Researcher: The target is the flagellar secretion chaperone FliS from Gammaproteobacteria: MDSYTGVTDASPHQLVQMLLEGALKKIAIVKGLMLRKEIAKKGEVMGQALAIIAGLRSSLDFSAGGDLAVNLDNIYEYVERRLLKANLENNVELLDESTRLINEIKAGWEAIPEESRSRPSEDISVAS

The starting nanobody, numbered sequentially along its chain, is: EVQLVESGGGLVQAGGSLRLSCVASGITISDRPMAWYRQPPGNERDWVATIGVLLTYYADSVKGRFTVSRDNAKNTLYLQMNSLEPEDTATYYCWDHASKIWGQGTLVTVSS

Modeller: Nothing here is measured; all structures and outcomes are computed predictions.

Researcher: Does V53R+T56I in the binder's CDR2 leave predicted binding unchanged?

Modeller: No, predicted binding goes down. R53 keeps valine's contact with target E104 and adds a salt bridge, while position 56 still only grazes target L68. The pose shifts, and the new charge pair is evidently not enough to improve this candidate.

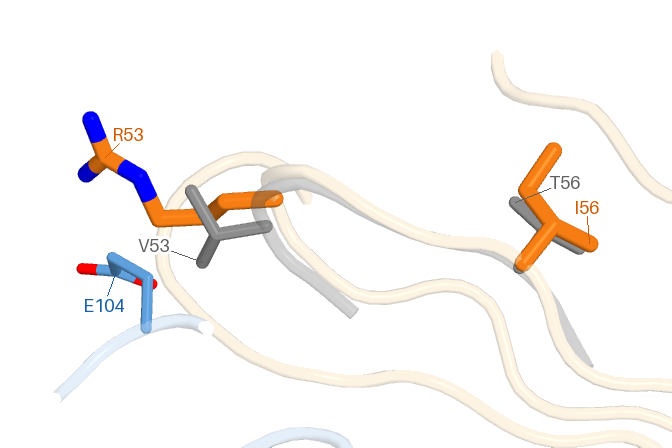
V53R+T56I near target E104, with old side chains gray, new ones orange and target residues blue. Only one of the repeated predictions is pictured each time, with dashes for its possible hydrogen bonds; only those that persist from model to model count as bonds in the text.

Researcher: Is P33A+Y57R expected to retain less affinity than the baseline, still the starting design?

Modeller: Yes, far less is expected. In the baseline, binder P33 in CDR1 rests on target A107 and A111, and Y57 in CDR2 covers target L68, G108 and I112. The candidate has no reliable pose. Shrinking one side chain or bringing charge to a nonpolar patch could each be responsible.

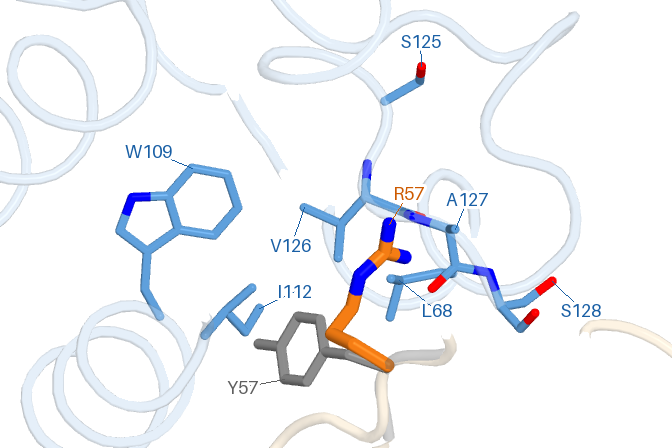
Y57R, laid onto the baseline pose, near target L68, W109 and I112.

Researcher: Is P33S+T50I neutral for binding?

Modeller: No, it's predicted to be very detrimental. It replaces both the proline and CDR2's T50, which touches target A111 and hydrogen-bonds to its backbone. Isoleucine cannot make that bond and serine offers less nonpolar surface, but with the pose uncertain, these are only possible causes.

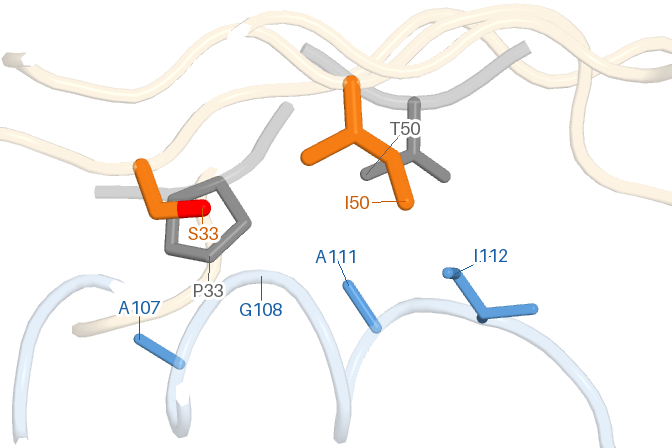
P33S+T50I beside target A107, G108, A111 and I112.

Researcher: Does T50L alone leave binding unchanged?

Modeller: No, modelled binding drops, and the binder is no longer confidently placed. Leucine lacks the hydroxyl that bonds to target A111, which may matter in this baseline.

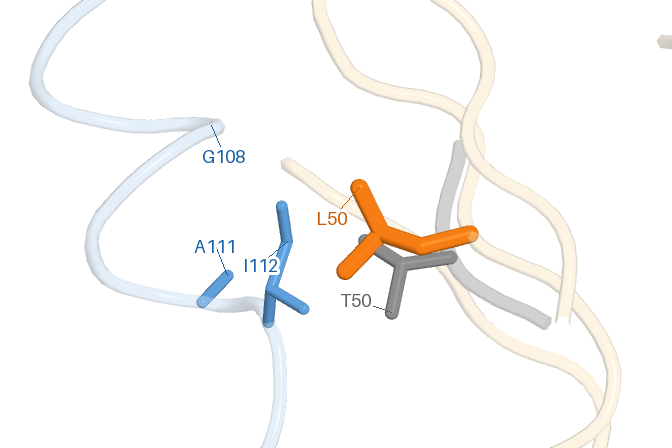
T50L beside target G108, A111 and I112.

Researcher: Does L54F+L55V, in CDR2, retain less affinity than the baseline?

Modeller: Yes, much less is predicted. Binder L54 lies against target I75, L101 and E104, and its neighbour L55 against target L68, N71, L72 and I75. Both replacements are hydrophobic, yet no dependable pose emerges, suggesting that shape matters on these helices.

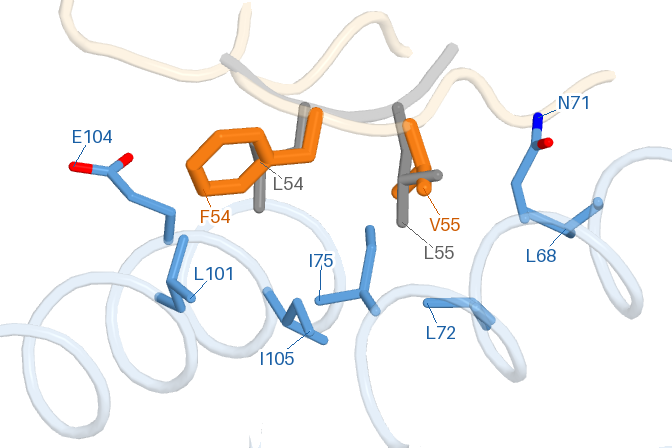
L54F+L55V among target L68, L72, I75, L101 and E104.

Researcher: Is Y57W+Y58Q a neutral change?

Modeller: No, it's predicted to be detrimental. Binder Y58 has no steady contact to lose, so the larger ring at 57 may fit poorly between target L68 and I112. The pose is unresolved, though, and neither substitution is isolated.

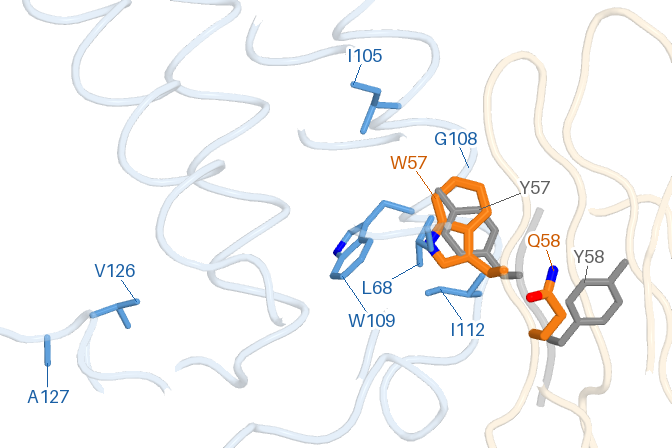
Y57W+Y58Q near target L68, G108, W109 and I112.

Researcher: Does P33I+T56Q leave binding where it is?

Modeller: No, predicted binding goes up, and this becomes the baseline. Binder I33 meets target A107 and A111 as proline did, Q56 only brushes target L68, and the pose shifts. Isoleucine may cover the small alanines better, but the contacts don't show which substitution helps.

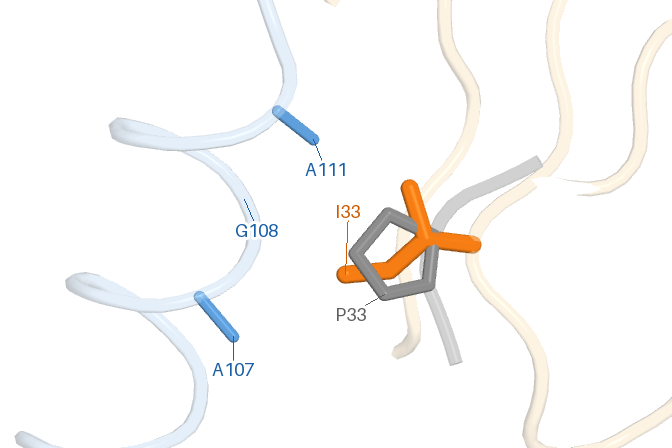
P33I beside target A107, G108 and A111.

Researcher: Does Q56W+H97Q hold less affinity than this new baseline?

Modeller: Yes, its computed affinity is far lower. It puts a bulky ring where binder Q56 skims target L68, and removes the CDR3 histidine that leans on target A111. Without a trustworthy pose, either could be the cause.

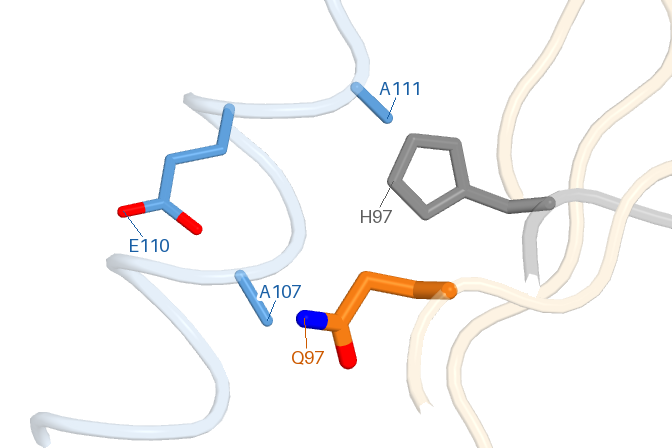
H97Q near target A107, E110 and A111.

Researcher: Is T50L+G52S, both in CDR2, neutral for binding?

Modeller: No, it's predicted to be beneficial, and both are carried forward. In the shifted baseline, binder T50 touches target I112 and has already lost its hydrogen bond. L50 now contacts target A111, S52 lightly meets target G108 where glycine had no steady contact, and L54 regains target L101. Since T50L alone hurt earlier, leucine's value may depend on S52 or the altered pose.

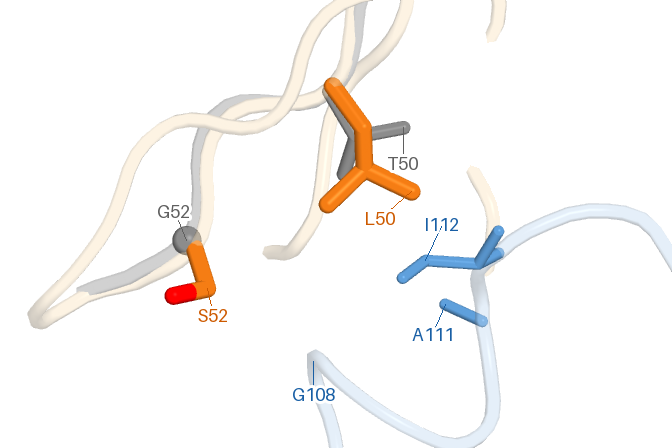
T50L+G52S beside target G108, A111 and I112.

Researcher: Does Y57F leave binding unchanged?

Modeller: No, modelled binding rises, so F57 joins the baseline. Both rings contact target L68, G108, W109 and I112, so this largely nonpolar patch probably prefers a ring without the hydroxyl. Elsewhere, binder L55 gains target I105 and D60 gains target E122, while L54 loses target L101.

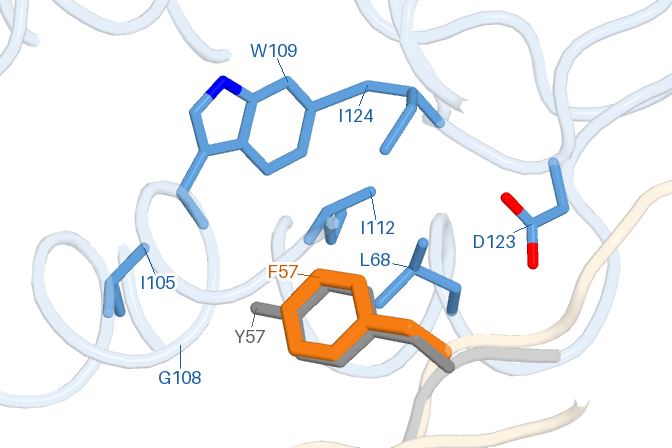
Y57F among target L68, G108, W109 and I112.

Researcher: Does L54V retain less affinity than the baseline?

Modeller: Yes, it's predicted to retain less. Valine still reaches target I75 and E104, so the contacts don't explain the loss. The shorter side chain may simply fit less snugly.

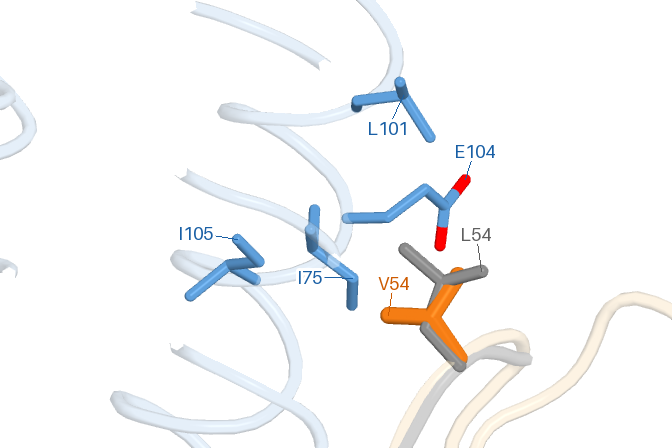
L54V near target I75, L101, E104 and I105.

Researcher: Is L50V a neutral substitution?

Modeller: No, it's strongly detrimental in the prediction. Both residues touch target A111, so again the contacts give no explanation. Valine branches closer to the backbone and perhaps fills the space less well.

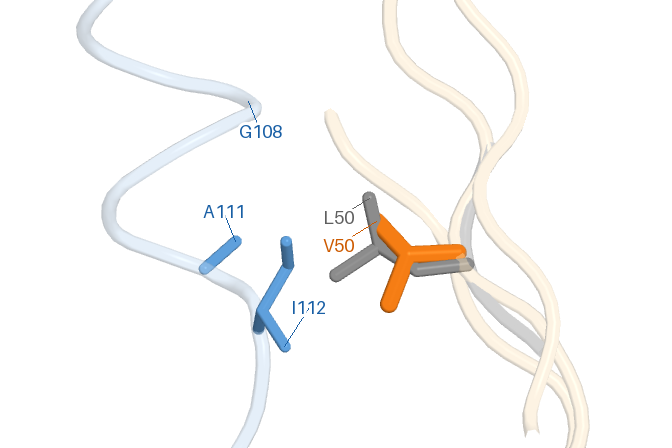
L50V beside target G108, A111 and I112.

Researcher: Does L50W+L55F leave binding as it is?

Modeller: No, predicted binding falls sharply, and no convincing pose remains. Binder L50 sits against target A111, and L55 against target L68, L72 and I105. Large, rigid rings may overcrowd either site.

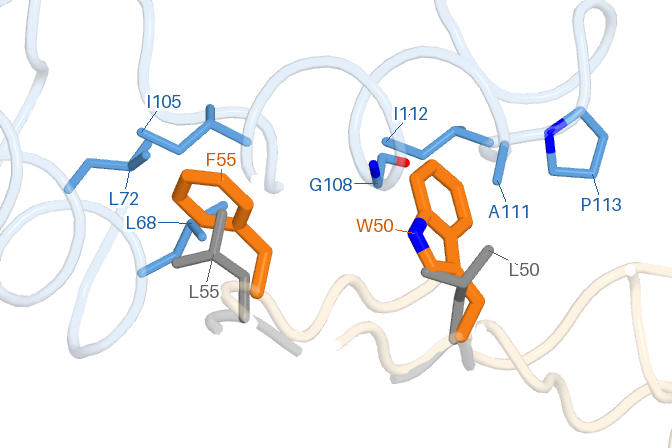
L50W+L55F, laid onto the baseline pose, near target L68, L72, I105 and A111.

Researcher: Does Q56I+F57A keep less affinity than the baseline?

Modeller: Yes, far less is predicted. Position 56 stays marginal, while A57 keeps only target I112, losing L68, G108 and W109. The pose shifts: binder L50 and L55 pick up contacts, but framework residues W47 and D60 stop packing against target S116 and E122, respectively. Losing the ring is the likelier cause.

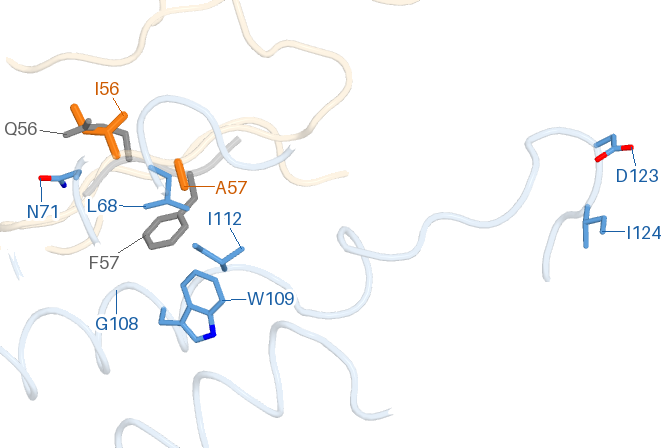
Q56I+F57A near target L68, N71, W109 and I112.

Researcher: Is L55F+F57L neutral for binding?

Modeller: No, it's predicted to be highly detrimental, with no secure pose. The swap preserves composition around target L68, so placement seems to matter: leucine toward target L72 and I105, the ring toward target G108 and W109.

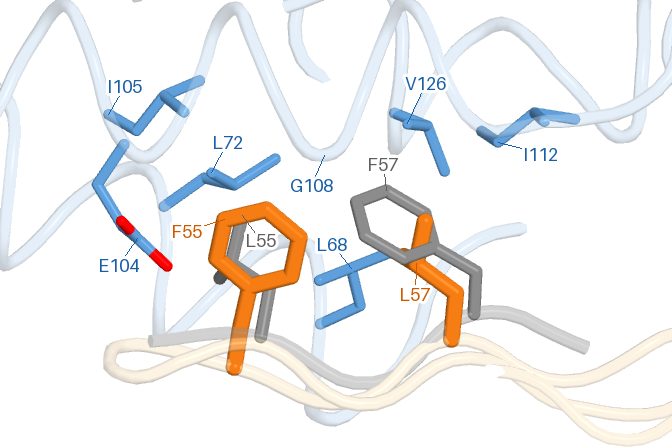
L55F+F57L among target L68, L72, I105, G108 and I112.

Researcher: Does F57M leave binding unchanged?

Modeller: No, computed binding drops steeply. Methionine keeps target L68, G108 and I112 but loses W109. Binder L54 regains target L101, and D60 no longer packs against target E122. A flexible chain seems a poor stand-in for the flat ring.

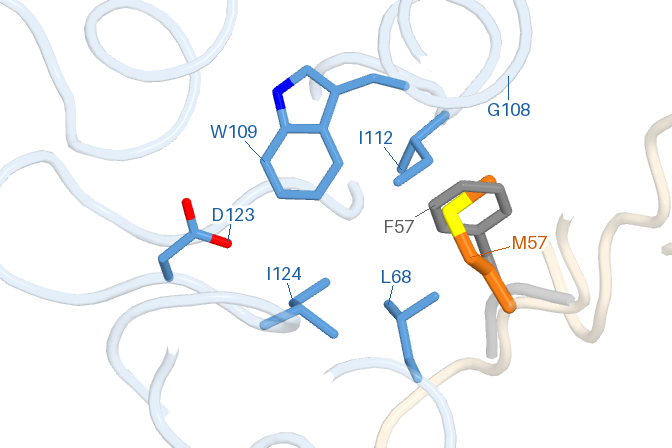
F57M beside target L68, G108, W109 and I112.

Researcher: Which design is best overall?

Modeller: The one carrying P33I+T50L+G52S+T56Q+Y57F, predicted to be far better than the start and with a confidently modelled interface: EVQLVESGGGLVQAGGSLRLSCVASGITISDRIMAWYRQPPGNERDWVALISVLLQFYADSVKGRFTVSRDNAKNTLYLQMNSLEPEDTATYYCWDHASKIWGQGTLVTVSS

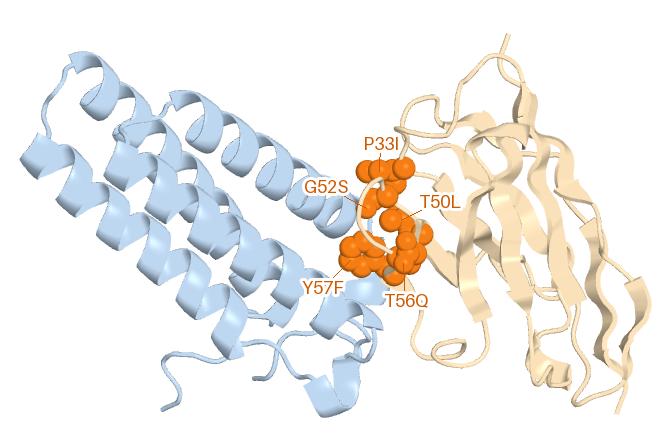
The final complex, with the target pale blue, the binder pale orange and the side chains of P33I+T50L+G52S+T56Q+Y57F as orange spheres.

Researcher: What does this target want from a binder?

Modeller: The predictions favor closely fitted hydrophobic side chains, mostly from CDR2, against the target's helices. Single substitutions support phenylalanine at binder position 57, facing target L68, G108, W109 and I112, and leucine over valine at both 50, facing target A111, and 54, facing target I75 and E104.

Evidence from pairs is less direct. It favors keeping binder L55 and placing isoleucine at 33, over target A107 and A111. Binder I33 arrives with Q56, and L50 with S52, so those gains belong to the pairs. Around this core, binder Y37 and W47 meet the target loop at P113, V53 meets target E104 and H97 meets target A111, while Y58 and K63 hydrogen-bond to target D123 and A64, respectively.

The predictions argue against shortening the leucines or giving up the ring at 57 and, less certainly, against arginine at 53 or 57 and larger aromatics at 50, 54, 55 or 57.